Q: A valine sits among the charged side chains of a helical face on our target, a cold-shock DNA-binding domain protein from Cyanobacteriota. How are binders to this site judged?

The target: MELPLEITYRNLTKNETIDSLVREQVEKLEKVCDHINSCRVAVEKEHENPETGSPYRVRIDLTVKRGHEIAVDKNSGKNRQYEALQPLIKDAFKAARRQLLELTERQRNEVKQH

The starting 77-residue minibinder: NPIFEAIAAVAALFLENLSDDREMIELAFDLMDLMDEILEYEANEGSEEEFKKLMKKFKKLMKKVKKYLKKKRKLHQ

Structure prediction before any mutation:
């Protein structure tokens, strides 16, 4: 992987399965978009909240060319108490993809109007 | 796994010829995601029910790919 990637774990121990999943998700982004300058991923175990229920939070920060930035912040809502960490990571990266696609579509509409 | 190999071949073709077309990018992600689901299915020795779900996803995705490639061919004529 040529993309600079920093993965931070807060209030939980680094897990090889989770670490590999995050790296795989970042590799998919790198394969599709060659203009990502850096990626930072934070995987956190939050204090348990009886109303929301989820102990996990996933944050993704991408720096894209020409100063564009994408930030994603996902946690389990109250309808997904104690959601497993792997699905939450996948959902966070799907949100990052959507923002990348929106950026690409905006640039296409500005430059290649026909 | 011949299904995995077929998806991988289409994904490689898309990634080699990738454009800033949103539909093409979404298909590339869908192809890569399906590859991962198949690998997980095999690693976890998935059920027949799970296999049928994967096959339905595969057929639906291949229809989208075919439709996209037909559309792209018309634009390049």
């Amino acid at each position: 992987m040529e993309l600079p990637l920093e993965i931070t774990y807060r209030n939980l121990t680094k897990n090889e399965t989770i670490d590999s999943l995050v790296r795989e998700q970042v590799e998919k982004l790198e394969k599709v978009c060659d203009h990502i300058n850096s990626c930072r991923v934070a995987v956190e175990k939050e204090h348990e909240n009886p109303e929301t229920g989820s102990p996990y939070r996933v944050r993704i920060d991408l720096t894209v060319k020409r100063g564009h930035e994408i930030a994603v912040d996902k946690n389990s809502g109250k309808n997904r108490q104690y959601e497993a960490l792997q699905p939450l990571i996948k959902d966070a990266f799907k949100a990052a993809r959507r923002q990348l696609l929106e950026l690409t579509e905006r640039q296409r509409n500005e430059v290649k109007q026909h | 796994n011949p299904i995995f190999e077929a998806i991988a071949a289409v994904a490689a073709l898309f990634l080699e010829n990738l454009s800033d077309d949103r539909e093409m990018i979404e298909l590339a992600f869908d192809l890569m995601d399906l590859m991962d689901e198949i690998l997980e299915y095999e690693a976890n020795e998935g059920s027949e029910e799970e296999f049928k779900k994967l096959m339905k996803k595969f057929k639906k995705l291949m229809k989208k790919v075919k439709k996209y490639l037909k559309k792209k061919r018309k634009l390049h004529q």

A: Every structure and effect on binding here is computed rather than measured. Each round is compared with the template, the best design so far.

Q: What does D20→N/I25→V/E26→D do to the binder?

A: Loop residue D20 grazes target T104 and R108. On helix 2, I25 touches target V32 and L101, and E26 touches L101. Predicted binding is far weaker, with no reliable pose. The shorter side chains may cover L101 poorly.

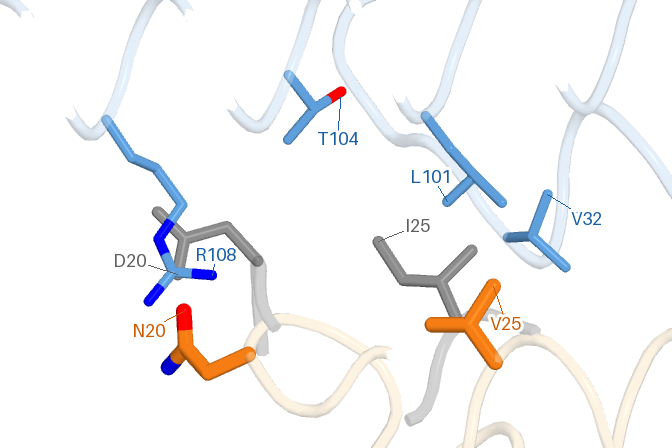
I25→V and D20→N are shown near target V32, L101, T104 and R108, with old side chains gray, new ones orange and target residues blue. The close-ups each come from a single predicted structure, whose polar contacts are dashed; only those that persist from model to model count as bonds in the text.

Q: And L15→T/R22→E/F29→M?

A: L15, on helix 1, meets target K31, R22 meets target L101, and F29 nestles among target K28, L29, V32 and R97. The set is predicted to be very harmful. No dependable pose emerges, perhaps because the central aromatic ring is gone.

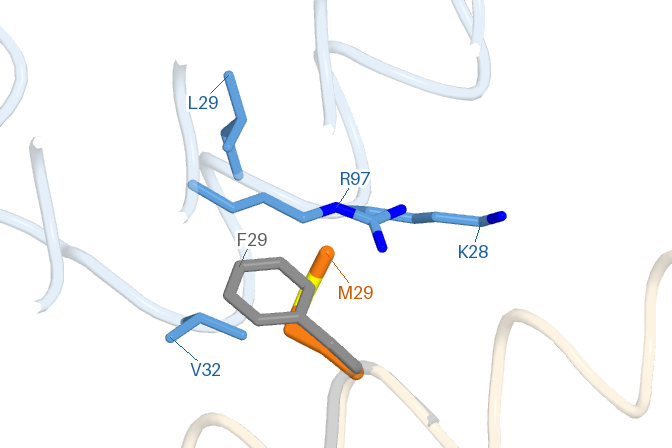
F29→M is overlaid on the template's pose beside target K28, L29, V32 and R97.

Q: What about L18→A/F29→K/M32→L?

A: Loop residue L18 shares target V32 with F29, while M32 lies against target K28. This variant is predicted to bind much more weakly. Its placement is uncertain, but lysine could be repelled by target K28 and R97.

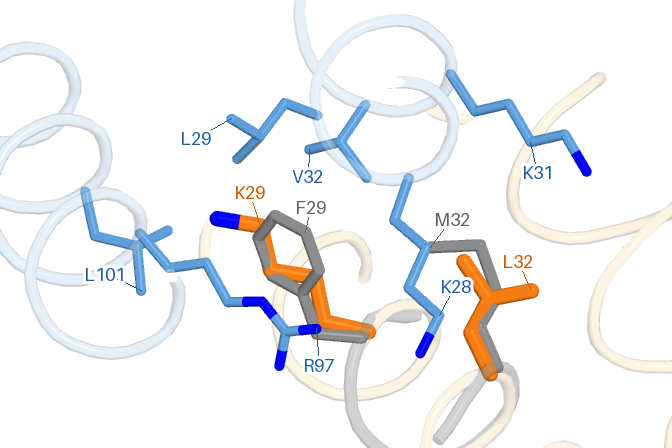
F29→K and M32→L are laid onto the template's pose near target K28, K31, V32 and R97.

Q: How does L15→E/M32→E/E40→D fare?

A: L15 and M32 rest on target K31 and K28, and E40 forms a salt bridge with target K90. Predicted binding is much weaker, without a trustworthy pose. The carbon stems of those first two lysines may prefer nonpolar neighbors to acids.

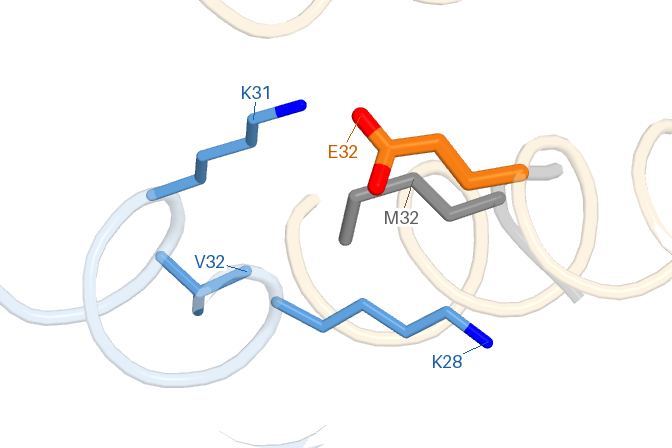
M32→E is overlaid on the template's pose by target K28, K31 and V32.

Q: And L18→Y/E26→Q/D33→E?

A: L18 touches target V32, E26 touches target L101, and D33 bridges target K28 and R97. These substitutions are predicted to be severely damaging, leaving the pose unresolved. Glutamate keeps the charge, so its reach may be at fault, or tyrosine's bulk.

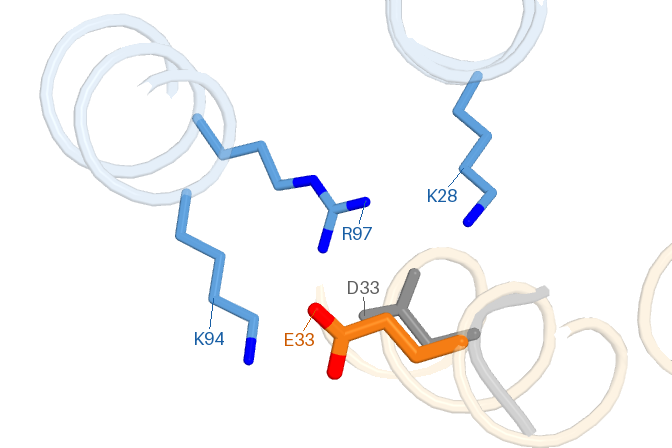
D33→E is laid onto the template's pose beside target K28, K94 and R97.

Q: What comes of I25→M/M32→L/M35→K?

A: I25 lies on target V32 and L101, M32 lies on target K28, and M35 has no lasting contact. The combination is predicted to be helpful and becomes the template. M25 additionally reaches target T104, L32 adds target K31, and K35 stays unengaged. Binder D20, A28 and F29 gain target T104, V32 and C33 respectively, while E40 loses its salt bridge. Broader packing probably explains the gain, though no substitution is tested alone.

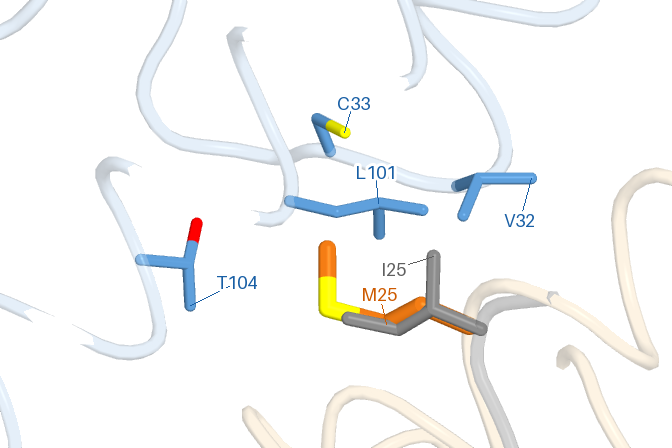
I25→M is shown with target V32, C33, L101 and T104.

Q: What about L15→Q/D21→R/D36→S?

A: L15 now touches target K31 and V32, loop residue D21 grazes target R108, and D36 pairs with target K28 near the acidic E24. Predicted binding is weaker. R21 pairs with target D34 and touches T104, and S36 hydrogen-bonds to target E24 and K28. However, Q15 disengages, and binder L18, D20 and F29 lose contacts. Those losses may outweigh the gains, which include binder F14 reaching target V32.

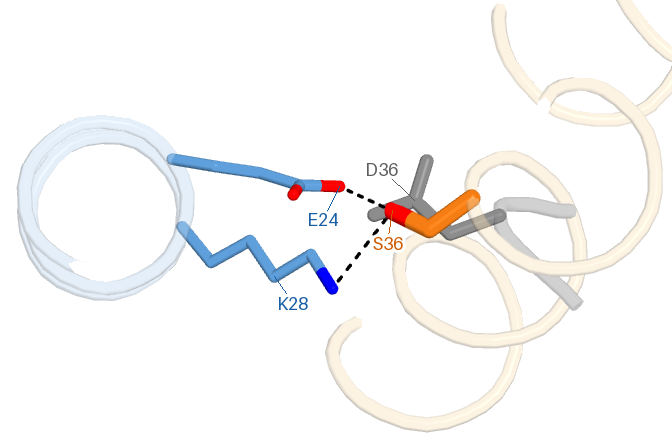
D36→S is shown beside target E24 and K28.

Q: And D20→A/R22→V/D33→N?

A: D20 contacts target T104 and R108, R22 touches target L101 and pairs with E105, and D33 bridges target K28 and R97. The set is predicted to be very harmful, with no credible pose. Removing the charges behind those salt bridges is a plausible cause.

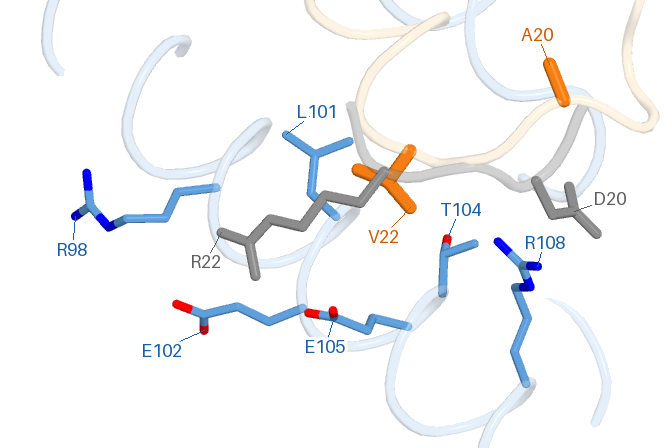
R22→V and D20→A are overlaid on the template's pose near target L101, T104, E105 and R108.

Q: How does L18→F/D33→T/E40→S fare?

A: L18 meets target V32, D33 holds its two salt bridges, and E40 only brushes target K90. Predicted binding is far weaker, and the placement is unclear. Losing D33's charge or crowding the loop could be responsible.

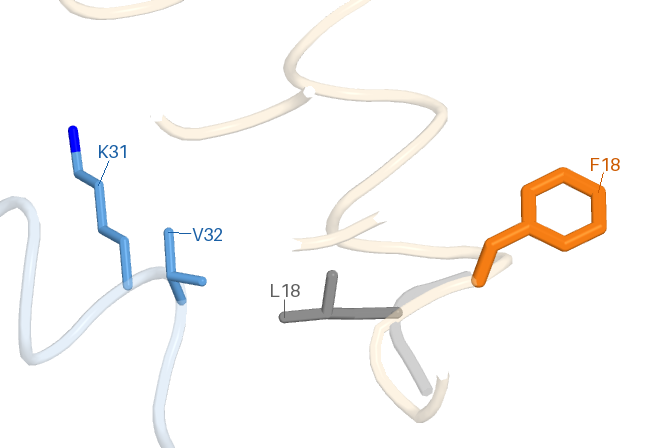
L18→F is laid onto the template's pose by target K31 and V32.

Q: What about I3→M/D36→S/L39→R?

A: Neither I3, on helix 1, nor L39, on helix 2, steadily touches the target, while D36 pairs with target K28 near E24. This variant is predicted to bind more tightly and becomes the template. S36 hydrogen-bonds to both target residues, M3 and R39 remain unengaged, and binder D20 trades target T104 for a salt bridge with R108. Serine may relieve repulsion from E24, but it also appeared in a losing round, so its own contribution is unsettled.

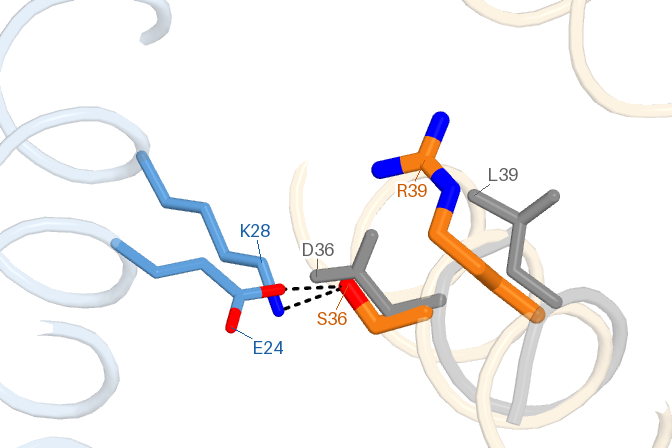
D36→S and L39→R are shown with target E24 and K28.

Q: And L18→F/D20→N/M25→F?

A: L18 touches target V32, D20 pairs with target R108, and M25 spans target V32, L101 and T104. The change is predicted to be severely damaging. No reliable pose forms, possibly because rigid rings fit poorly around V32 and asparagine cannot keep the salt bridge.

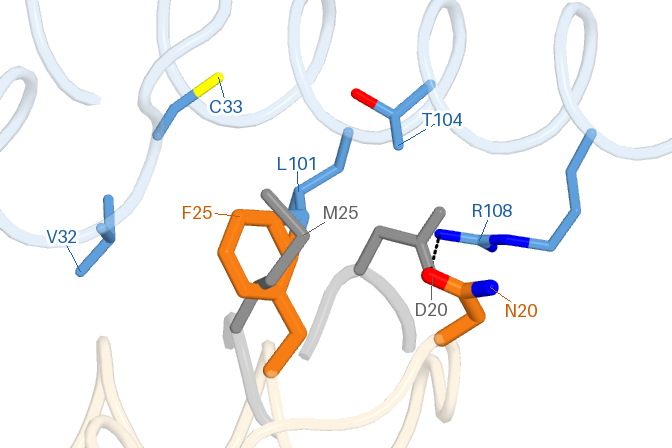
M25→F and D20→N appear near target V32, L101, T104 and R108.

Q: What does M25→T/S36→K/E40→Y do?

A: M25 covers that same patch, S36 bonds to target E24 and K28, and E40 sits near target E24. Predicted binding is much weaker, with the pose in doubt. Threonine may be too short and polar to replace methionine, and lysine may repel K28.

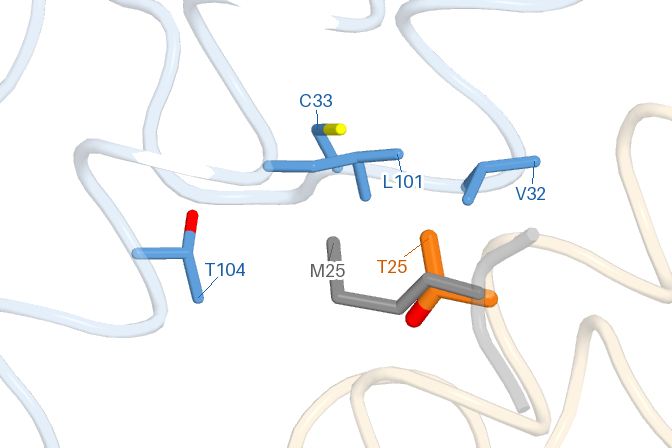
M25→T is overlaid on the template's pose beside target V32, C33, L101 and T104.

Q: How about R22→Y/E26→K/S36→A?

A: R22 and E26 touch target L101, R22 also pairs with target E105, and S36 makes its hydrogen bonds. This variant is predicted to bind more weakly. Y22 lies against target L101, E102 and E105, and K26 keeps L101, but A36 only skims target E24 and K28, and binder D20 loses its salt bridge. Packing apparently cannot replace the lost polar contacts.

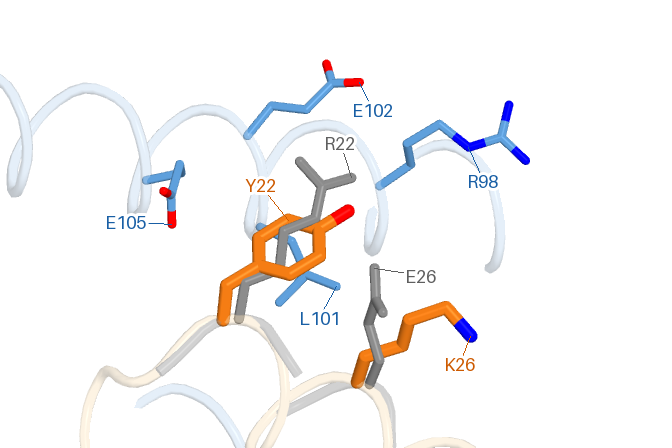
R22→Y and E26→K are shown with target R98, L101, E102 and E105.

Q: And R22→E/E26→P/E40→Q?

A: R22 and E26 again start on target L101, with R22 paired to target E105 and E40 near target E24. The set is predicted to be very harmful, giving no dependable pose. Glutamate could repel E105, and proline could distort helix 2.

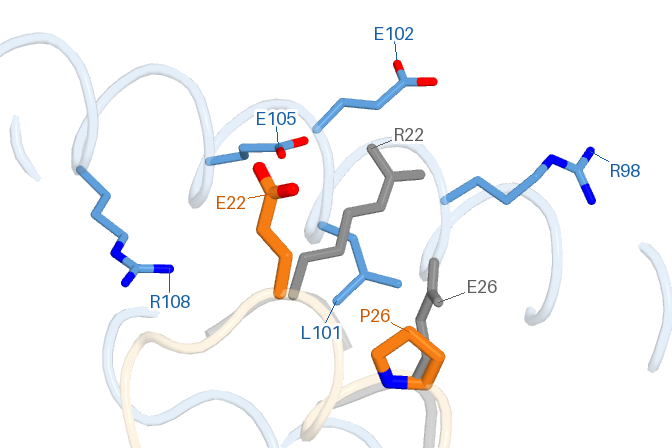
R22→E and E26→P are laid onto the template's pose near target R98, L101 and E105.

Q: What comes of D20→Q/D33→Y/S36→Y?

A: D20 pairs with target R108, D33 with target K28 and R97, and S36 bonds to target E24 and K28. Predicted binding is far weaker. The binder docks differently: Q20 disengages, Y33 lies on target K28, K31 and V32, and Y36 on target K31. Swapping small polar anchors for rings probably disfavors the earlier arrangement.

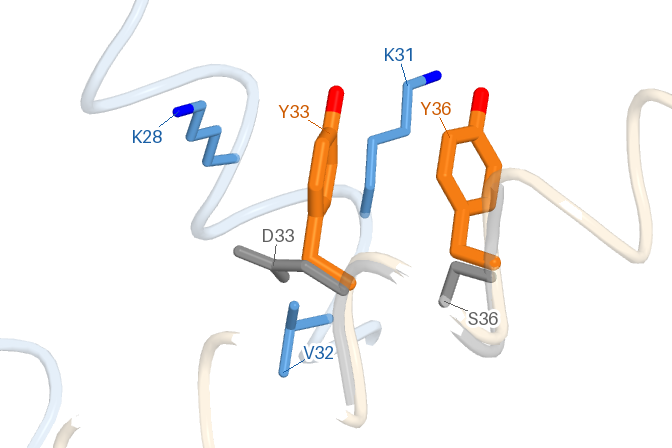
D33→Y and S36→Y appear by target K28, K31 and V32, with the old binder laid onto the new pose.

Q: And L18→F/M25→E/F29→Y?

A: All three original residues touch target V32, with M25 also on target L101 and T104, and F29 on target K28, L29, C33 and R97. The substitutions are predicted to be severely damaging, and no pose is convincing. Burying a charge and a hydroxyl there is likely costly.

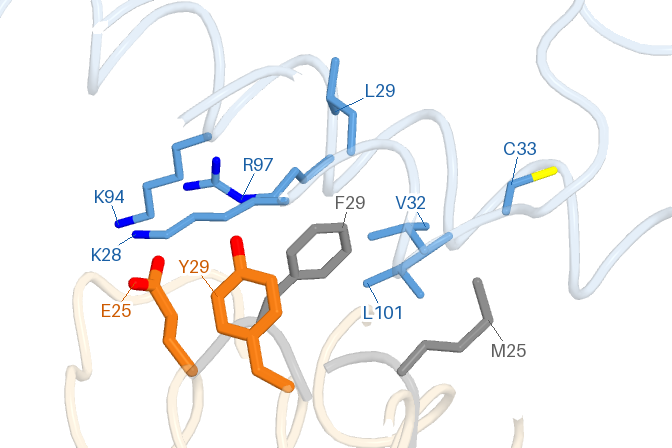
F29→Y and M25→E are shown among target K28, L29, V32, C33, R97 and L101.

Q: Which design is best overall?

A: The one carrying I3→M/I25→M/M32→L/M35→K/D36→S/L39→R. It is predicted to bind far more tightly than the start, with a confidently modelled interface.

Its sequence: NPMFEAIAAVAALFLENLSDDREMMELAFDLLDLKSEIREYEANEGSEEEFKKLMKKFKKLMKKVKKYLKKKRKLHQ

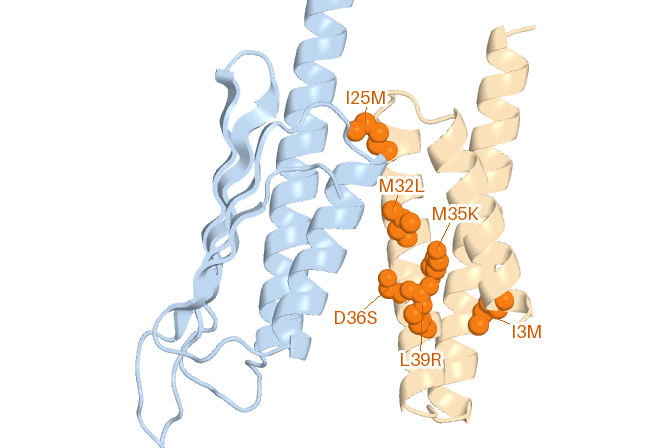
The final complex shows the target in pale blue and the binder in pale orange, with side chains that differ from the start as orange spheres.

Q: What does this target want from a binder?

A: The predictions favor a nonpolar center over target V32 and L101: phenylalanine at binder position 29, flexible methionine at 25, and L18 and A28 alongside, with leucines at 15 and 32 against the target's lysines. Around that center, they favor binder D33 bridging target K28 and R97, R22 facing target E105, D20 and D21 facing target R108, and a small hydrogen-bonding serine at 36.

Because substitutions come in groups, individual lessons remain inferences. Still, the predictions favor keeping charges out of the center, preserving the salt bridges at 20, 22 and 33, and avoiding shorter side chains at 25, rings at 18, 25 or 33, and proline in helix 2.